Designing an antibody Fv against a DUF1905 protein

The target was a DUF1905 domain-containing protein from the Patescibacteria group. Its binding site spanned strands and loops, with exposed aromatic side chains alongside polar and basic ones.

Target sequence: MKVFAIHGKVWKYEGPAGWYFVYVDKKISEKLREEKSAKRVAWGYIQIRAKVGKTSWDTTVFPTKEGPYLLAIKASVRKKEGIDEGDTVRVACTLL

Starting Fv: VH: QVQLVQSGAEVKKPGASVKVSCKASGYTFTSYTMNWVRQAPGQGLEWMGLILTNNGQANYAQKLQGRVTMTTDTSTSTAYMELRSLRSDDTAVYYCARLGTSGTYDYWGQGTLVTVSS VL: DIQMTQSPSSLSASVGDRVTITCKASQNINRVLGWYQQKPGKAPKRLIYSASNLQSGVPSRFSGSGSGTEFTLTISNLQPEDFATYYCQQHSLLLSTFGQGTKLEIK

Every statement about binding here was inferred from computed structures, and nothing was measured. Numbering is sequential along each chain. Binder residues carry the prefix VH or VL, and all others belong to the target.

In the starting model, VL L93 and VL L94 of CDR-L3 lay against Y13, F21 and F62, while VL V32 and VL H91 met W43. CDR-H2 covered W19 and hydrogen-bonded to the strand bearing D58 and T59. Each round made swaps in the template, meaning the best design so far, and was judged against it.

1. VH N54R, VH G103N and VL V32K together ranked worse than the starting template. VH N54 had lain at the edge of Q47, T59 and T60, VH G103 had grazed W43, and VL V32 had packed against that ring. The variant could not be placed reliably, so its contacts were unknown. A charge replacing valine beside W43 may have been costly, but no swap was isolated.

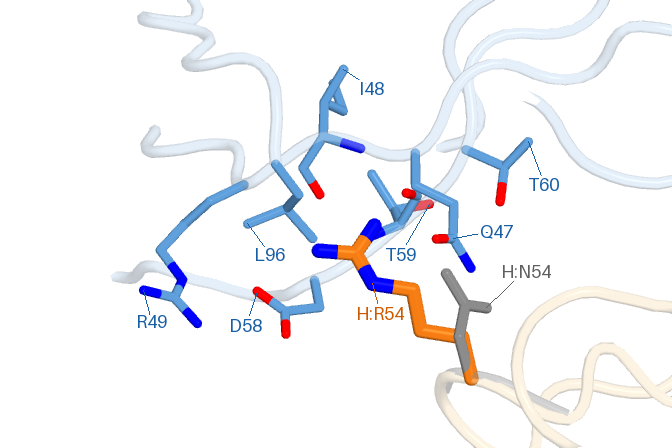
VH N54R is overlaid on the template's pose near Q47, T59 and T60, with the old side chain gray, the new one orange and target residues blue. Each close-up shows one of several predicted models, with close polar atoms joined by dashes; some don't hold up in repeat predictions, and the text doesn't count them.

2. VL V32W with VL L93V was predicted to be deleterious. Both original residues had touched W43, and VL L93 had also reached Y13, F21, F62 and L70. No dependable binding geometry emerged. Enlarging one side chain while shortening the other may have spoiled the fit, although both remained hydrophobic.

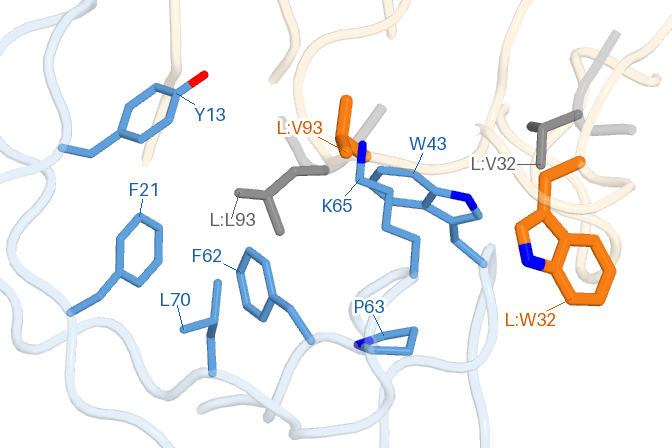
VL V32W and VL L93V are shown with Y13, F21, W43, F62 and L70.

3. VH N55D, VH T101Y and VL N30D came out ahead, and all three entered the template. In CDR-H3, VH T101 had rested on A42, whereas the tyrosine lay against R40 and V41 and formed a main-chain hydrogen bond with the W43 backbone. VH D55 kept the bond to T59, lost the one to the D58 backbone and bonded to K74 through its own backbone. VL D30, like the asparagine, only brushed K65. Broader packing and acidic groups near lysines were both plausible contributors.

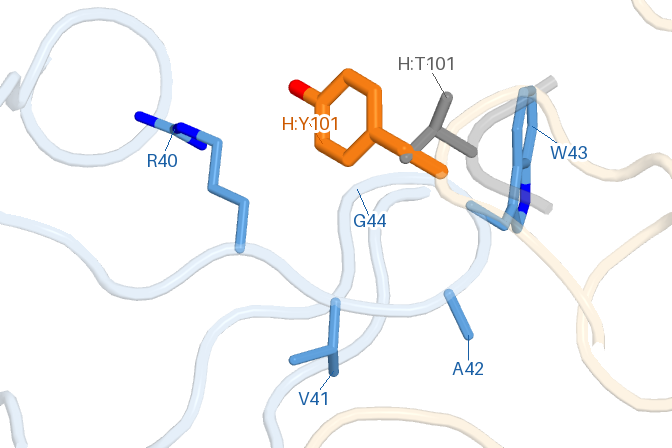
VH T101Y is shown beside the target loop from R40 to G44.

4. VH N59L was predicted to be neutral and was not kept. The asparagine had both packed against W19 and hydrogen-bonded to it. Leucine gave up the bond but touched A17 as well as W19, and VH D55 settled against T59. The added packing apparently offset the lost polar contact.

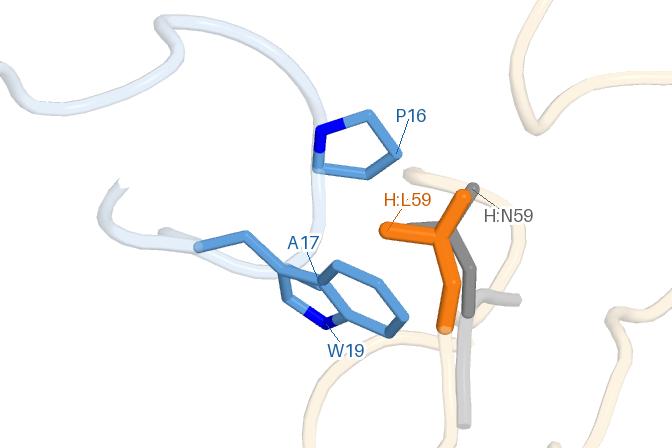
VH N59L is shown with P16, A17 and W19.

5. VH G100A ranked level with the template, which stayed unchanged. The glycine's backbone had bonded to that of W43, while alanine only skimmed A42 and W43. The backbone bond of VH Y101 moved from W43 to A42, and VL L93 gained contact with W43. The loop seemed to absorb the methyl group by rearranging.

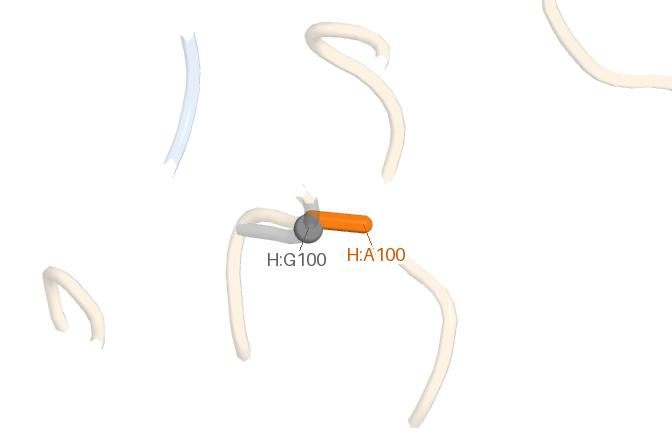
VH G100A is shown with no target residue close enough to be drawn.

6. VH T30L, VH N54F and VH Y101L left the ranking about the same and were set aside. VH L30 lacked the threonine's backbone bond to Q47. VH F54 exchanged a bond to the T59 backbone for wider packing over Q47, D58, T59 and L96. VH L101 touched A42 in place of R40, V41 and W43, and VH L52 gained Y45. Gains and losses may have cancelled, so the individual swaps were not necessarily neutral.

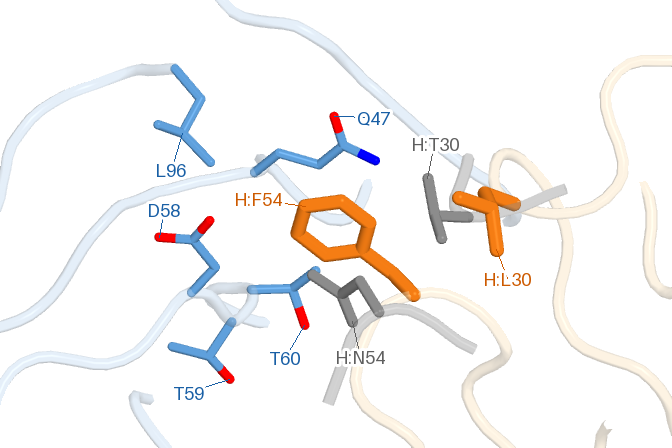
VH N54F and VH T30L are shown with Q47, D58, T59, T60 and L96.

7. VL L93V, this time alone, came out behind in the prediction. Valine preserved the backbone hydrogen bond to Y45, but it leaned on W43 where leucine had reached F62 and L70. The shorter side chain probably could not fill that hydrophobic patch, which may also have mattered in round 2.

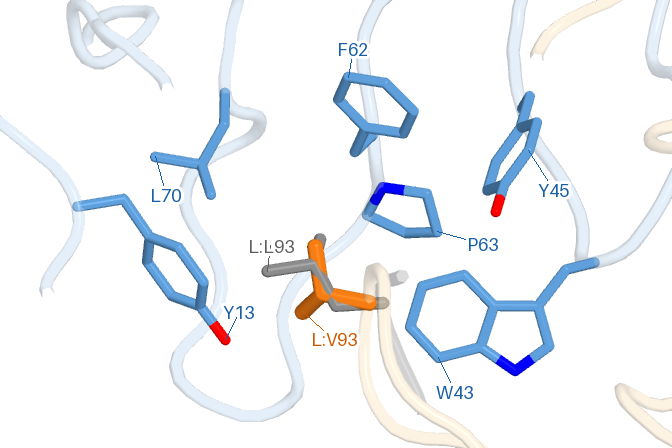
VL L93V is shown among Y13, W43, Y45, F62 and L70.

8. VH Y32E was predicted to be beneficial and joined the template. This CDR-H1 tyrosine had made no consistent contact, and glutamate only grazed V41 and A42, so direct contacts explained little. Elsewhere, VH N54 gained a hydrogen bond to T60, the VL H91 backbone bonded to W43, and VL L93 packed against W43. The benefit may have come from better seating overall, or from negative charge near a loop bearing R40.

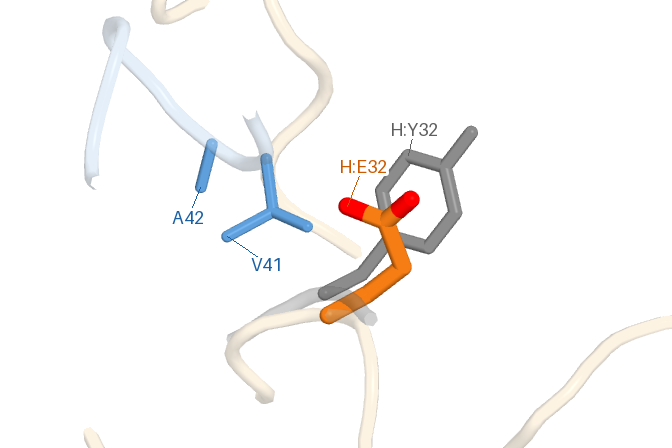
VH Y32E is shown near V41 and A42.

9. VH L52D with VL L93I ranked far worse. VH L52 had sat against W19, Y45 and F62, and VL L93 against Y13, W43, F62 and L70. The prediction gave no trustworthy placement for the variant. Burying a carboxylate among aromatic rings is usually expensive, and isoleucine branches closer to the backbone than leucine, so either swap could have contributed.

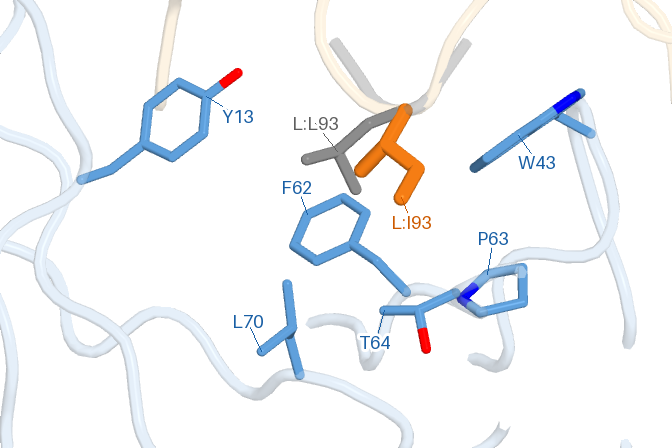
VL L93I is overlaid on the template's pose near Y13, W43, F62 and L70.

10. VH Y101G came out behind. The tyrosine had packed against R40 and G44 and bonded to the W43 backbone, whereas glycine offered only a main-chain bond to A42. The contacts gained elsewhere in round 8 also vanished, suggesting that the side chain helped to position both chains.

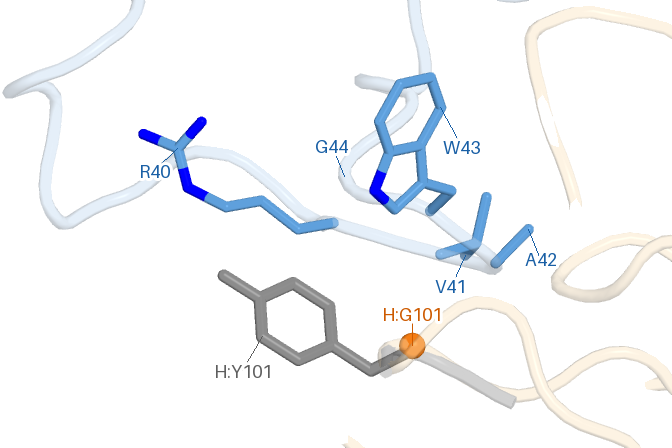
VH Y101G is shown with R40, V41, A42, W43 and G44.

11. For VH G103M, the predicted effect was deleterious. Methionine packed against W43, which glycine had scarcely reached, and VL L93 gained F21. However, VH T30 lost its backbone bond to Q47, VH L99 left A42, and VH Y101 left G44. The added bulk seemed to win local contact at its neighbours' expense.

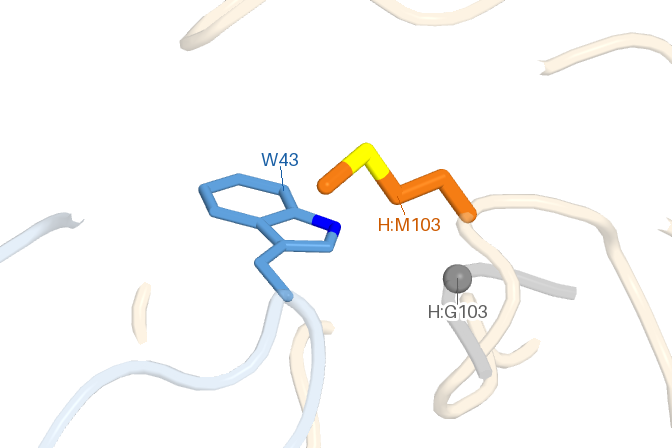
VH G103M is shown beside W43.

12. VH L52T and VH D55W together ranked worse. Threonine only brushed W19 and F62, where leucine had packed against both and against Y45. Tryptophan lay on W19, A72 and K74 but lacked the aspartate's bonds to T59 and K74. VH N54 also lost its bonds to T59 and T60, and VH T30 its bond to Q47. New packing, including some at V41, A42 and F21, apparently did not repay these losses.

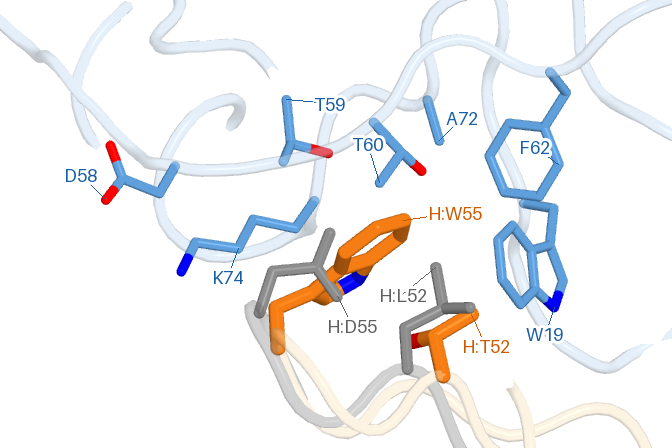
VH L52T and VH D55W are shown with W19, T59, F62, A72 and K74.

13. The combination of VH E32Y, VH Y101G and VL L95R was predicted to be deleterious. VH Y32 merely skimmed A42, VH G101 lost the tyrosine's hold on R40, W43 and G44, and VL R95 stayed as marginal to Y13 as leucine had been. The indirect gains of round 8 disappeared again. Undoing a favourable swap and repeating an unfavourable one could explain the result, leaving the arginine's effect unknown.

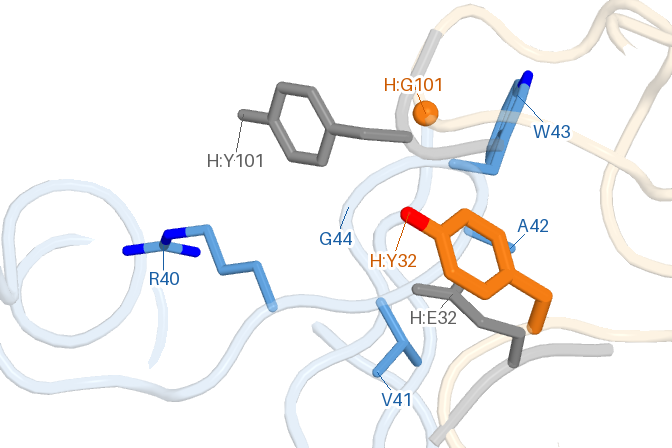
VH E32Y and VH Y101G are shown along the target loop from R40 to G44.

14. With VH E32L, VL H91Y and VL L93M, the design fell behind the template. VH L32 made firmer contact with V41, while VH Y101 shifted from R40 and G44 to V41. VL Y91 still packed against W43 but lost the histidine's hydrogen bonds to W43 and Y45. VL M93 retained F62, L70 and the bond to Y45, yet left Y13 and W43. The lost bonds, charge or leucine shape could each have mattered.

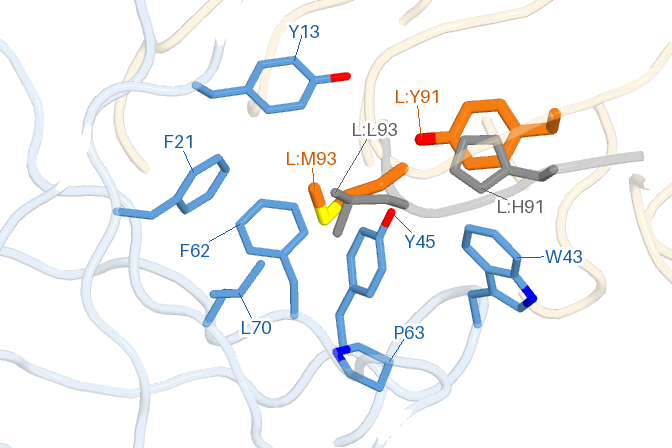
VL H91Y and VL L93M are shown with Y13, W43, Y45, F62 and L70.

15. VH G103M with VL S92Y ranked far better, and both were kept. Glycine and serine had each only grazed W43. Methionine now lay across W43, G44 and Y45, while tyrosine packed against W43, T64 and K65 and hydrogen-bonded to the K65 backbone. VH N54 gained a bond to Q47 as VH T30 lost its own, VH D55 packed against K74, VH L99 left A42, and VH Y101 moved from R40 to V41. Methionine alone had ranked worse on this same template, so adding the tyrosine made the difference, plausibly by bridging two target loops. Whether it needed the methionine was not tested.

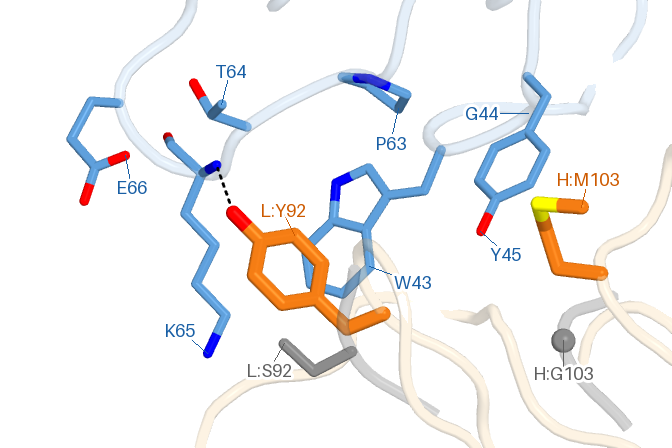
VL S92Y and VH G103M are shown with W43, G44, Y45, T64 and K65.

The design from round 15 was the best overall, ranking far better than the start with a confidently predicted interface. It carried VH Y32E, VH N55D, VH T101Y, VH G103M, VL N30D and VL S92Y.

Final Fv: VH: QVQLVQSGAEVKKPGASVKVSCKASGYTFTSETMNWVRQAPGQGLEWMGLILTNDGQANYAQKLQGRVTMTTDTSTSTAYMELRSLRSDDTAVYYCARLGYSMTYDYWGQGTLVTVSS VL: DIQMTQSPSSLSASVGDRVTITCKASQNIDRVLGWYQQKPGKAPKRLIYSASNLQSGVPSRFSGSGSGTEFTLTISNLQPEDFATYYCQQHYLLLSTFGQGTKLEIK

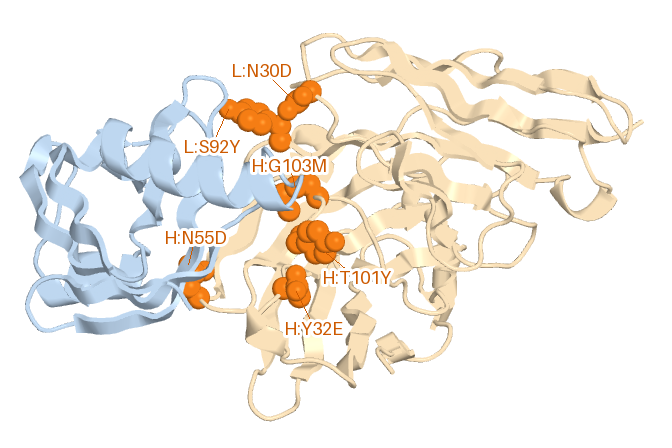
The whole final complex is shown with the target pale blue, the binder pale orange and the side chains that differ from the start as orange spheres.

The predictions favoured leucines on the target's aromatic surface, with VH L52 against W19 and F62 and VL L93 against Y13 and F62, supported by the unvaried VL L94. Around W43 and Y45, they favoured a hydrogen-bonding histidine at VL 91 and a tyrosine at VL 92 reaching to K65, here paired with methionine at VH 103. VH 101 was best left with a substantial side chain such as tyrosine. Small polar residues at VH 54 and VH 55 suited the strand at T59 and T60, and glutamate was preferred to tyrosine at VH 32.

The clearest swaps to avoid were valine at VL 93, glycine at VH 101 and methionine at VH 103 on its own. Polar or charged residues at VH 52, and lysine or tryptophan at VL 32, were also disfavoured, though only tested alongside other swaps. Extra packing alone was no guarantee of stronger predicted binding, especially when it displaced existing hydrogen bonds.